Scientist: The surface this binder covers on MarR, the multiple antibiotic resistance protein from Alphaproteobacteria, is a patch of helices and loops where charged side chains surround small residues and exposed backbone. The binder is a helical minibinder of 68 residues.

The target sequence is: MPVSREHKTARTQPYRLDEQVGYLLRLATQRHAHILQEHLPHELTPTQFAALMRLAELGTCSQNELGRQIAVDAATIKGVVDRLRKKGFVETHPDAGDKRRLMLSLVSGLDDMIAALHETGFHISERTLDPLDPDERAEFVRLLKKAAFADHSGG

The starting binder is: GHVLSEESRRFIRRQANLLYDAKRRGDPAAAKAAEDALYYFSAGLTPLELREFYDIWDEVEEEWARRQ

The predicted pose of the binder on its target:
Amino acid sequence: MPVSREHKTARTQPYRLDEQVGYLLRLATQRHAHILQEHLPHELTPTQFAALMRLAELGTCSQNELGRQIAVDAATIKGVVDRLRKKGFVETHPDAGDKRRLMLSLVSGLDDMIAALHETGFHISERTLDPLDPDERAEFVRLLKKAAFADHSGG
Amino acid sequence: GHVLSEESRRFIRRQANLLYDAKRRGDPAAAKAAEDALYYFSAGLTPLELREFYDIWDEVEEEWARRQ
Repeated sequence: MPVSREHKTARTQPYRLDEQVGYLLRLATQRHAHILQEHLPHELTPTQFAALMRLAELGTCSQNELGRQIAVDAATIKGVVDRLRKKGFVETHPDAGDKRRLMLSLVSGLDDMIAALHETGFHISERTLDPLDPDERAEFVRLLKKAAFADHSGG
Repeated sequence: GHVLSEESRRFIRRQANLLYDAKRRGDPAAAKAAEDALYYFSAGLTPLELREFYDIWDEVEEEWARRQ
């Protein structure tokens, strides 16, 4: 049975890499990563930045909880925590309920640094989405959340 | 709903149990071996699988904490 162009599915169009979501996401991620790297102080990597921001939100948590919260593997989160401790930003202490369990927290006295990092994070987002007007930015963020969290609803 | 296979979930639970048993007994070599196995296993997991991986590990830790 012959198949005309009208009877074919949406796949009658030539494949164009510039229109593929995977490629577009990779380019957008590279742009974001570059902007983040250009603005982060203290030689922080993107993952170290994410760990600090999440720990500031949580206050105190285990290393496993931090890995879960920023979605990185156990070897990676161990390395991140080790480097943040060496930089003087994160400390460990025994859990009150189980002294063999180590908990993480920010070193005391870092409130001004954390506030500055929050402002840097906002600025990075603004720079990343600068090509979009305000309505486009709001819609992009809404749709990106919808796509990114599609698998986070309970099972 | 699980994203990890039953075999994978069982592996994680077993290694986490070995880890905390070794810590209670004061056997650092056994603890390191179990911890390294968990580290190695986690490296190939997707973000959703990592969430379940950490949930299982934490469940085991909490079970051991209640025994003290």

How do they meet?

Colleague: The structures and all effects on binding come from computation, with nothing measured in an assay. On the binder's third helix, L50, F53, Y54 and W57 cover parts of the target between N64 and A74, while D55 and D58 pair with target R68, and E61 with target R101. From the second helix, Y39 and S42 meet the region around target A74.

Scientist: What does K23N, in the first helix, do?

Colleague: It is predicted to improve binding, and becomes the running best. Neither lysine nor asparagine keeps a contact with the target here. The change removes a positive charge, but the contacts do not explain the gain.

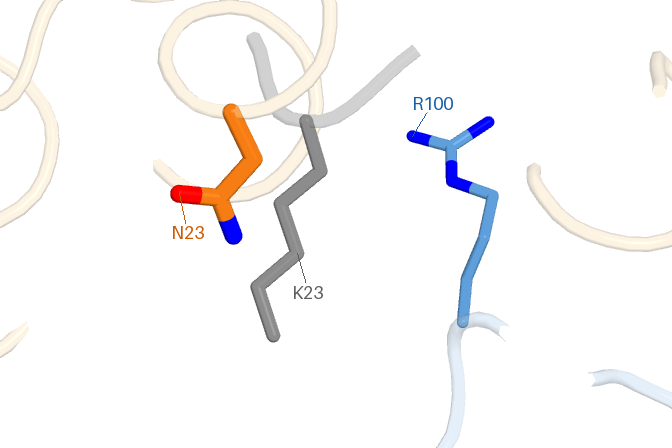
K23N is shown near target R100, with the old side chain gray, the new one orange and the target residue blue. Each close-up shows one of several predicted models, with close polar atoms joined by dashes; the text goes by what most predictions agree on, which may be fewer bonds.

Scientist: And Y39I/Y54S, in the second and third helices?

Colleague: Computed binding drops sharply. Binder Y39 lies against target A74, A75 and K78, while binder Y54 fits against target N64, G67, R68 and A74 and hydrogen-bonds to the backbone of V72, D73 and A74. With both rings gone, the variant cannot be placed reliably. Serine is probably too short to do the work of Y54, though this pair does not separate the changes.

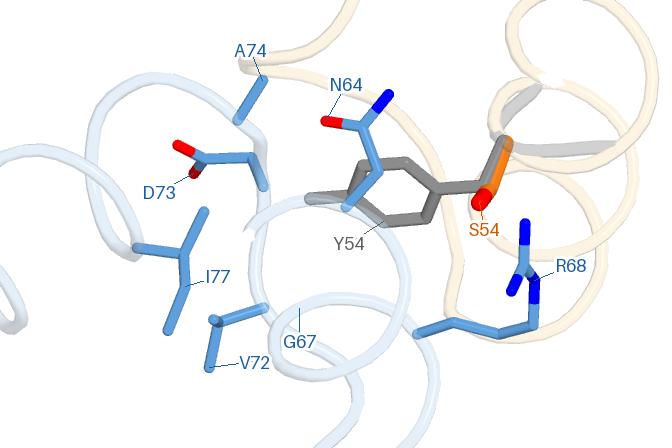
Y54S is overlaid on the earlier design's pose, with target N64, G67, R68, V72, D73, A74 and I77.

Scientist: How does S42K/L48E fare?

Colleague: It underperforms badly in silico. Binder S42 sits against target D73 and hydrogen-bonds to the backbone of A74, and binder L48, in the third helix, touches target D151. The variant has no dependable placement. Lysine may be too long for the serine's space, and glutamate may repel D151; either could be responsible.

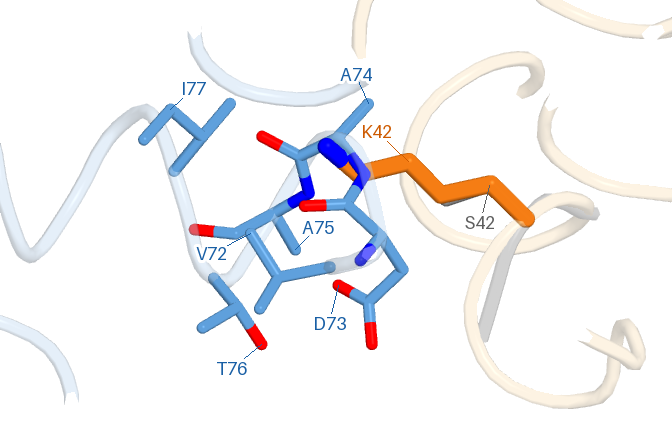
S42K is overlaid on the earlier design's pose, beside target V72 through I77.

Scientist: What about R24E/A43L, in the first and second helices?

Colleague: Computed binding holds about level, so the running best stays. Binder R24 only grazes target R100, whereas E24 forms a salt bridge with it. Binder A43 brushes target D73, and L43 brushes A75 as well. Binder R51 also gains contact and a hydrogen bond with target H152. Perhaps these new polar interactions only repay the cost of displacing water.

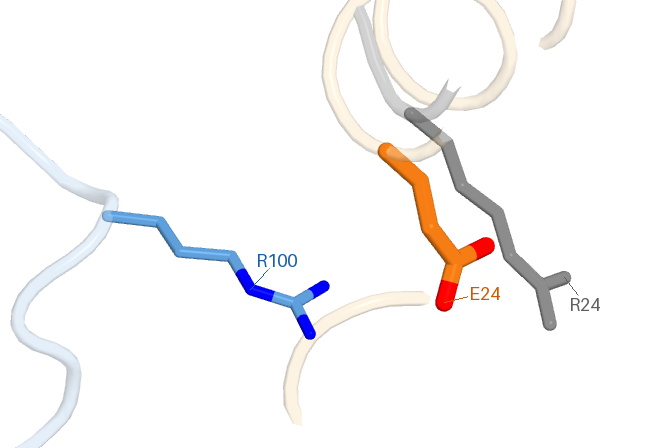
R24E is shown with target R100.

Scientist: What is the effect of Y39N/L50K?

Colleague: It is predicted to impair binding severely. Binder Y39 gives up the ring that meets target A74, A75 and K78, and binder L50, which rests against target V72 and D73, becomes charged. The variant's placement is uncertain. Lysine may suit the nonpolar V72 poorly, but neither change is isolated.

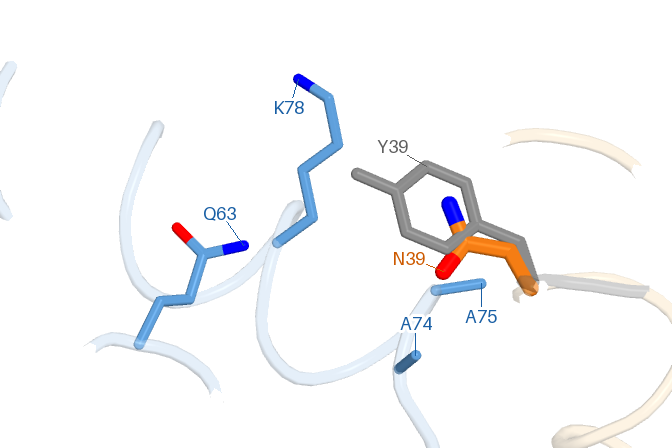
Y39N is overlaid on the earlier design's pose, with target Q63, A74, A75 and K78.

Scientist: What happens with E62D, in the third helix?

Colleague: Predicted binding is essentially unchanged, so the running best still carries only K23N. Binder E62 has no lasting target contact, while the shorter aspartate forms a salt bridge with target R101. That arginine already pairs with binder E61, so another acid may add little.

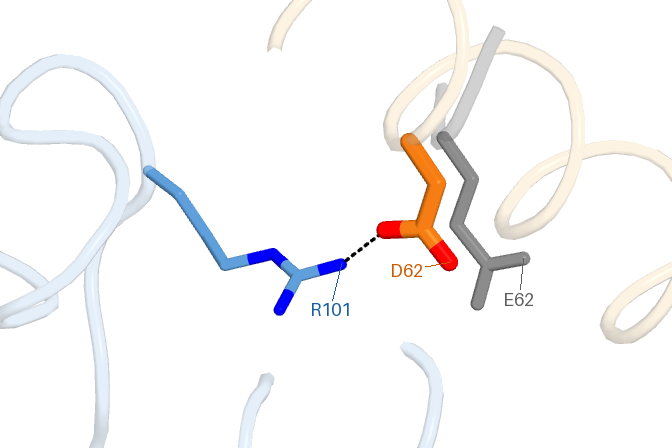
E62D is shown with target R101.

Scientist: And W57Y, also in the third helix?

Colleague: Computed binding goes down steeply. Binder W57 lies against target N64, and with tyrosine there is no trustworthy bound arrangement. The broader indole surface probably provides a fit that a smaller aromatic ring cannot.

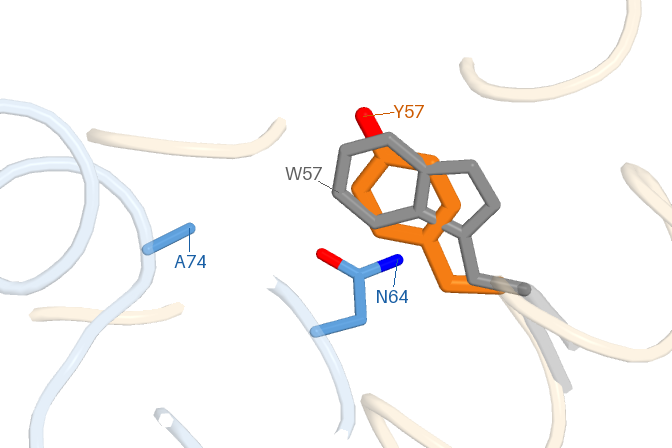
W57Y is shown with target N64 and A74.

Scientist: What comes of Y40A/E62D?

Colleague: This variant outperforms the running best in silico, and both changes carry forward. Binder D62 again pairs with target R101, while position 40, in the second helix, has no stable target contact before or after. Since E62D alone is neutral, Y40A appears to matter, by itself or in combination, though the contacts do not show why.

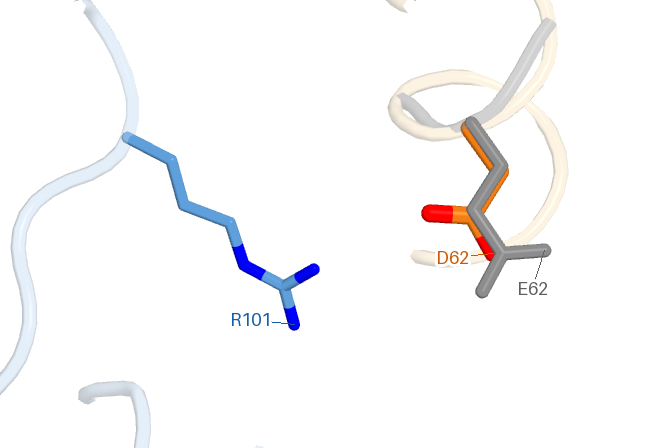
The E62D change of this pair is shown with target R101.

Scientist: What does Y54F do?

Colleague: It greatly impairs predicted binding. Phenylalanine keeps the ring contacts with target N64, G67, R68 and A74, and its backbone still hydrogen-bonds to R68. What disappears is the hydroxyl, along with its hydrogen bonds to the backbone of target V72, D73 and A74. Those bonds seem to be a central anchor that ring contact alone cannot replace.

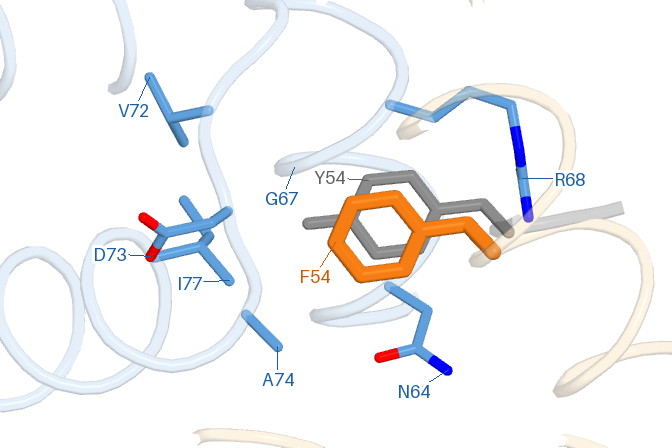
Y54F is shown with target N64, G67, R68, V72, D73, A74 and I77.

Scientist: And Y39G?

Colleague: Computed binding goes up, making this the running best. The tyrosine's contact with target A74, A75 and K78 gives way to glycine's faint contact with D73, A74 and A75. Removing bulk may let the helix settle more comfortably, although the contacts do not establish that. It also suggests that losing this ring is not, in itself, what hurts the earlier pairs.

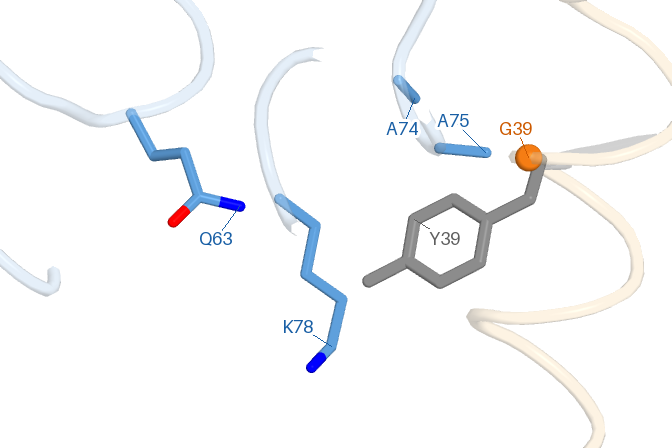
Y39G is shown with target Q63, A74, A75 and K78.

Scientist: How about L48M/L50F?

Colleague: The pair underperforms by a wide margin in silico. Binder L48 meets target D151, and binder L50 meets target V72 and D73, but the variant cannot be positioned with confidence. Both replacements are hydrophobic, so shape probably matters at one or both sites.

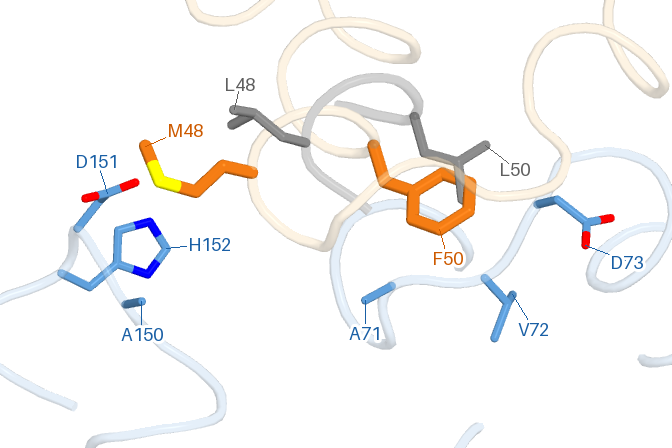
L48M/L50F is shown with target A71, V72, D73, A150, D151 and H152.

Scientist: What follows from D55H, in the third helix?

Colleague: Computed binding falls a long way. Binder D55 forms a salt bridge with target R68, whereas histidine keeps no target contact. The hydrogen bond from binder Y54's backbone to R68 also vanishes, suggesting that the aspartate holds the arginine in position for its neighbor.

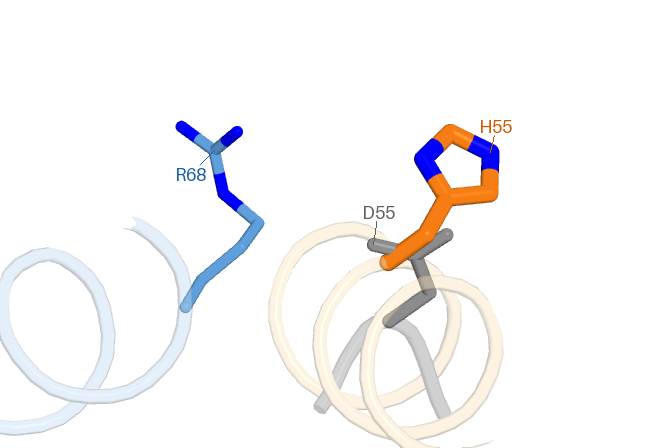
D55H is shown with target R68.

Scientist: And Y54F/D55V together?

Colleague: They are predicted to impair binding heavily, and no reliable placement emerges. The binder loses both the hydroxyl that reaches the target backbone and the acid that pairs with target R68. That agrees with the single changes at these positions, though valine's own share is unknown.

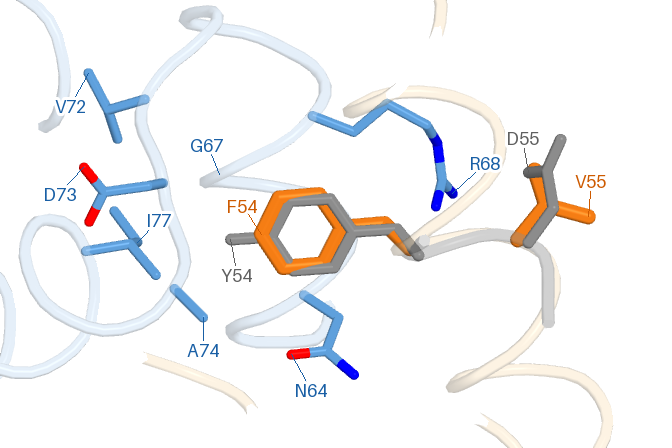
Y54F/D55V is shown with target N64, G67, R68, V72, D73, A74 and I77.

Scientist: What about G1S, at the binder's amino terminus?

Colleague: It performs about the same in silico and is not kept. Neither residue engages the target from this loop. Binder E61 loses its close packing against target R101, with no evident cost.

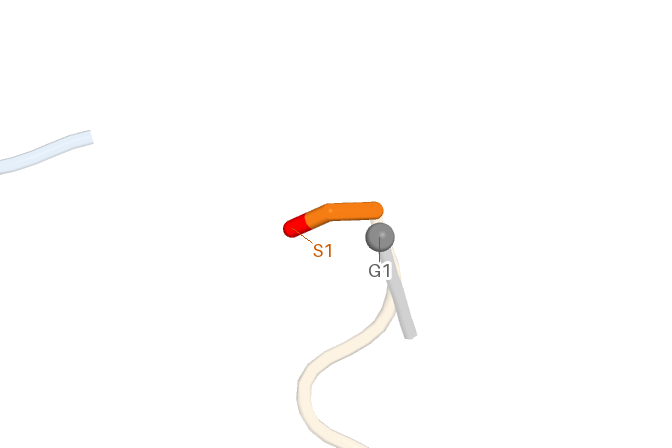
G1S is shown, with no target residue close enough to draw.

Scientist: And L19K, in the first helix?

Colleague: Computed binding hardly moves, so leucine stays. Neither side chain has a persistent target contact, which may be why a charge is tolerated here.

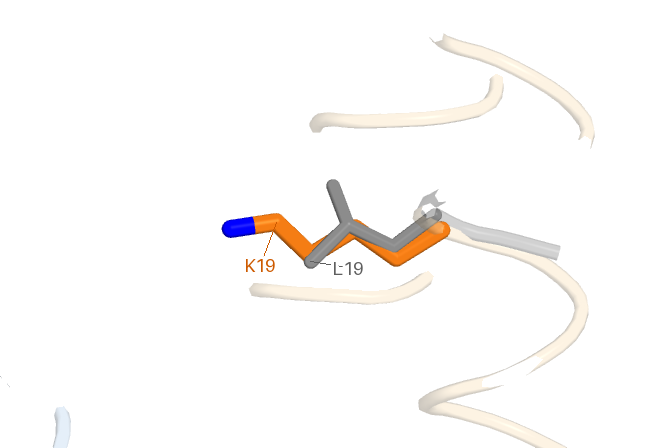
L19K is shown, with no target residue within drawing range.

Scientist: How does A16S/A43R compare?

Colleague: It is predicted to leave binding much as it is, and is not carried forward. Binder position 16, in the first helix, makes no regular target contact either way. Binder A43 skims target D73, and R43 only skims D73 and A75, forming no salt bridge. As with leucine there, the side chain seems too peripheral to matter much.

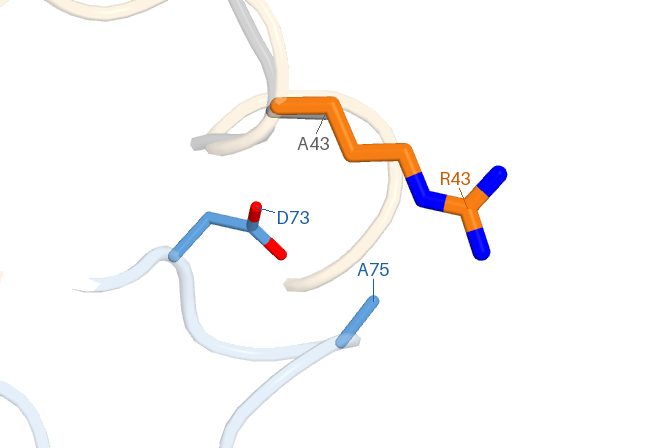
A43R is shown with target D73 and A75.

Scientist: Which design comes out best overall?

Colleague: The one carrying K23N/Y39G/Y40A/E62D, which far outperforms the start in silico and has a confidently predicted interface. Binder E35 now lies against target K78, and binder D58 adds a hydrogen bond to target N64. The bridge from binder D62 to target R101 is not among its steady contacts.

Its sequence is: GHVLSEESRRFIRRQANLLYDANRRGDPAAAKAAEDALGAFSAGLTPLELREFYDIWDEVEDEWARRQ

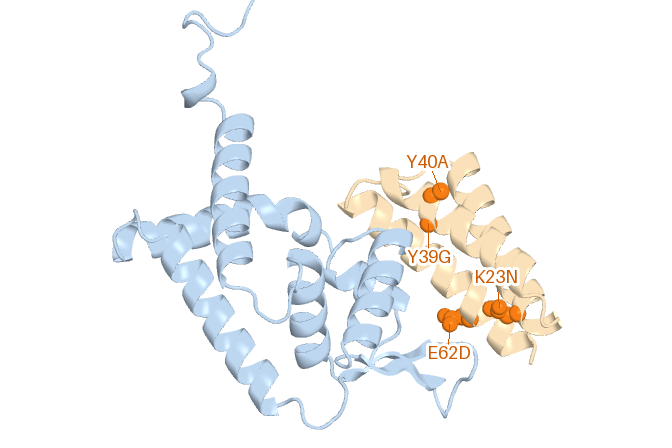
The whole final complex is shown with the target pale blue, the binder pale orange and the side chains that differ from the start as orange spheres.

Scientist: So what does this target want from a binder?

Colleague: The predictions favor an interface carried by the binder's third helix: tyrosine at 54, with its hydroxyl reaching the backbone of target V72 through A74, aspartate at 55 for target R68, and tryptophan at 57 against target N64. They also favor keeping the binder's small polar S42 and its leucines at 48 and 50, though that evidence comes from paired changes. Binder F53, D58 and E61 make contacts too, but are never varied.

In the second helix, the predictions favor glycine at 39 and, alongside D62, alanine at 40. Extra salt bridges at the edge bring little computed benefit by themselves. The changes to avoid are removing the hydroxyl at 54, losing the acid at 55 and shrinking the ring at 57.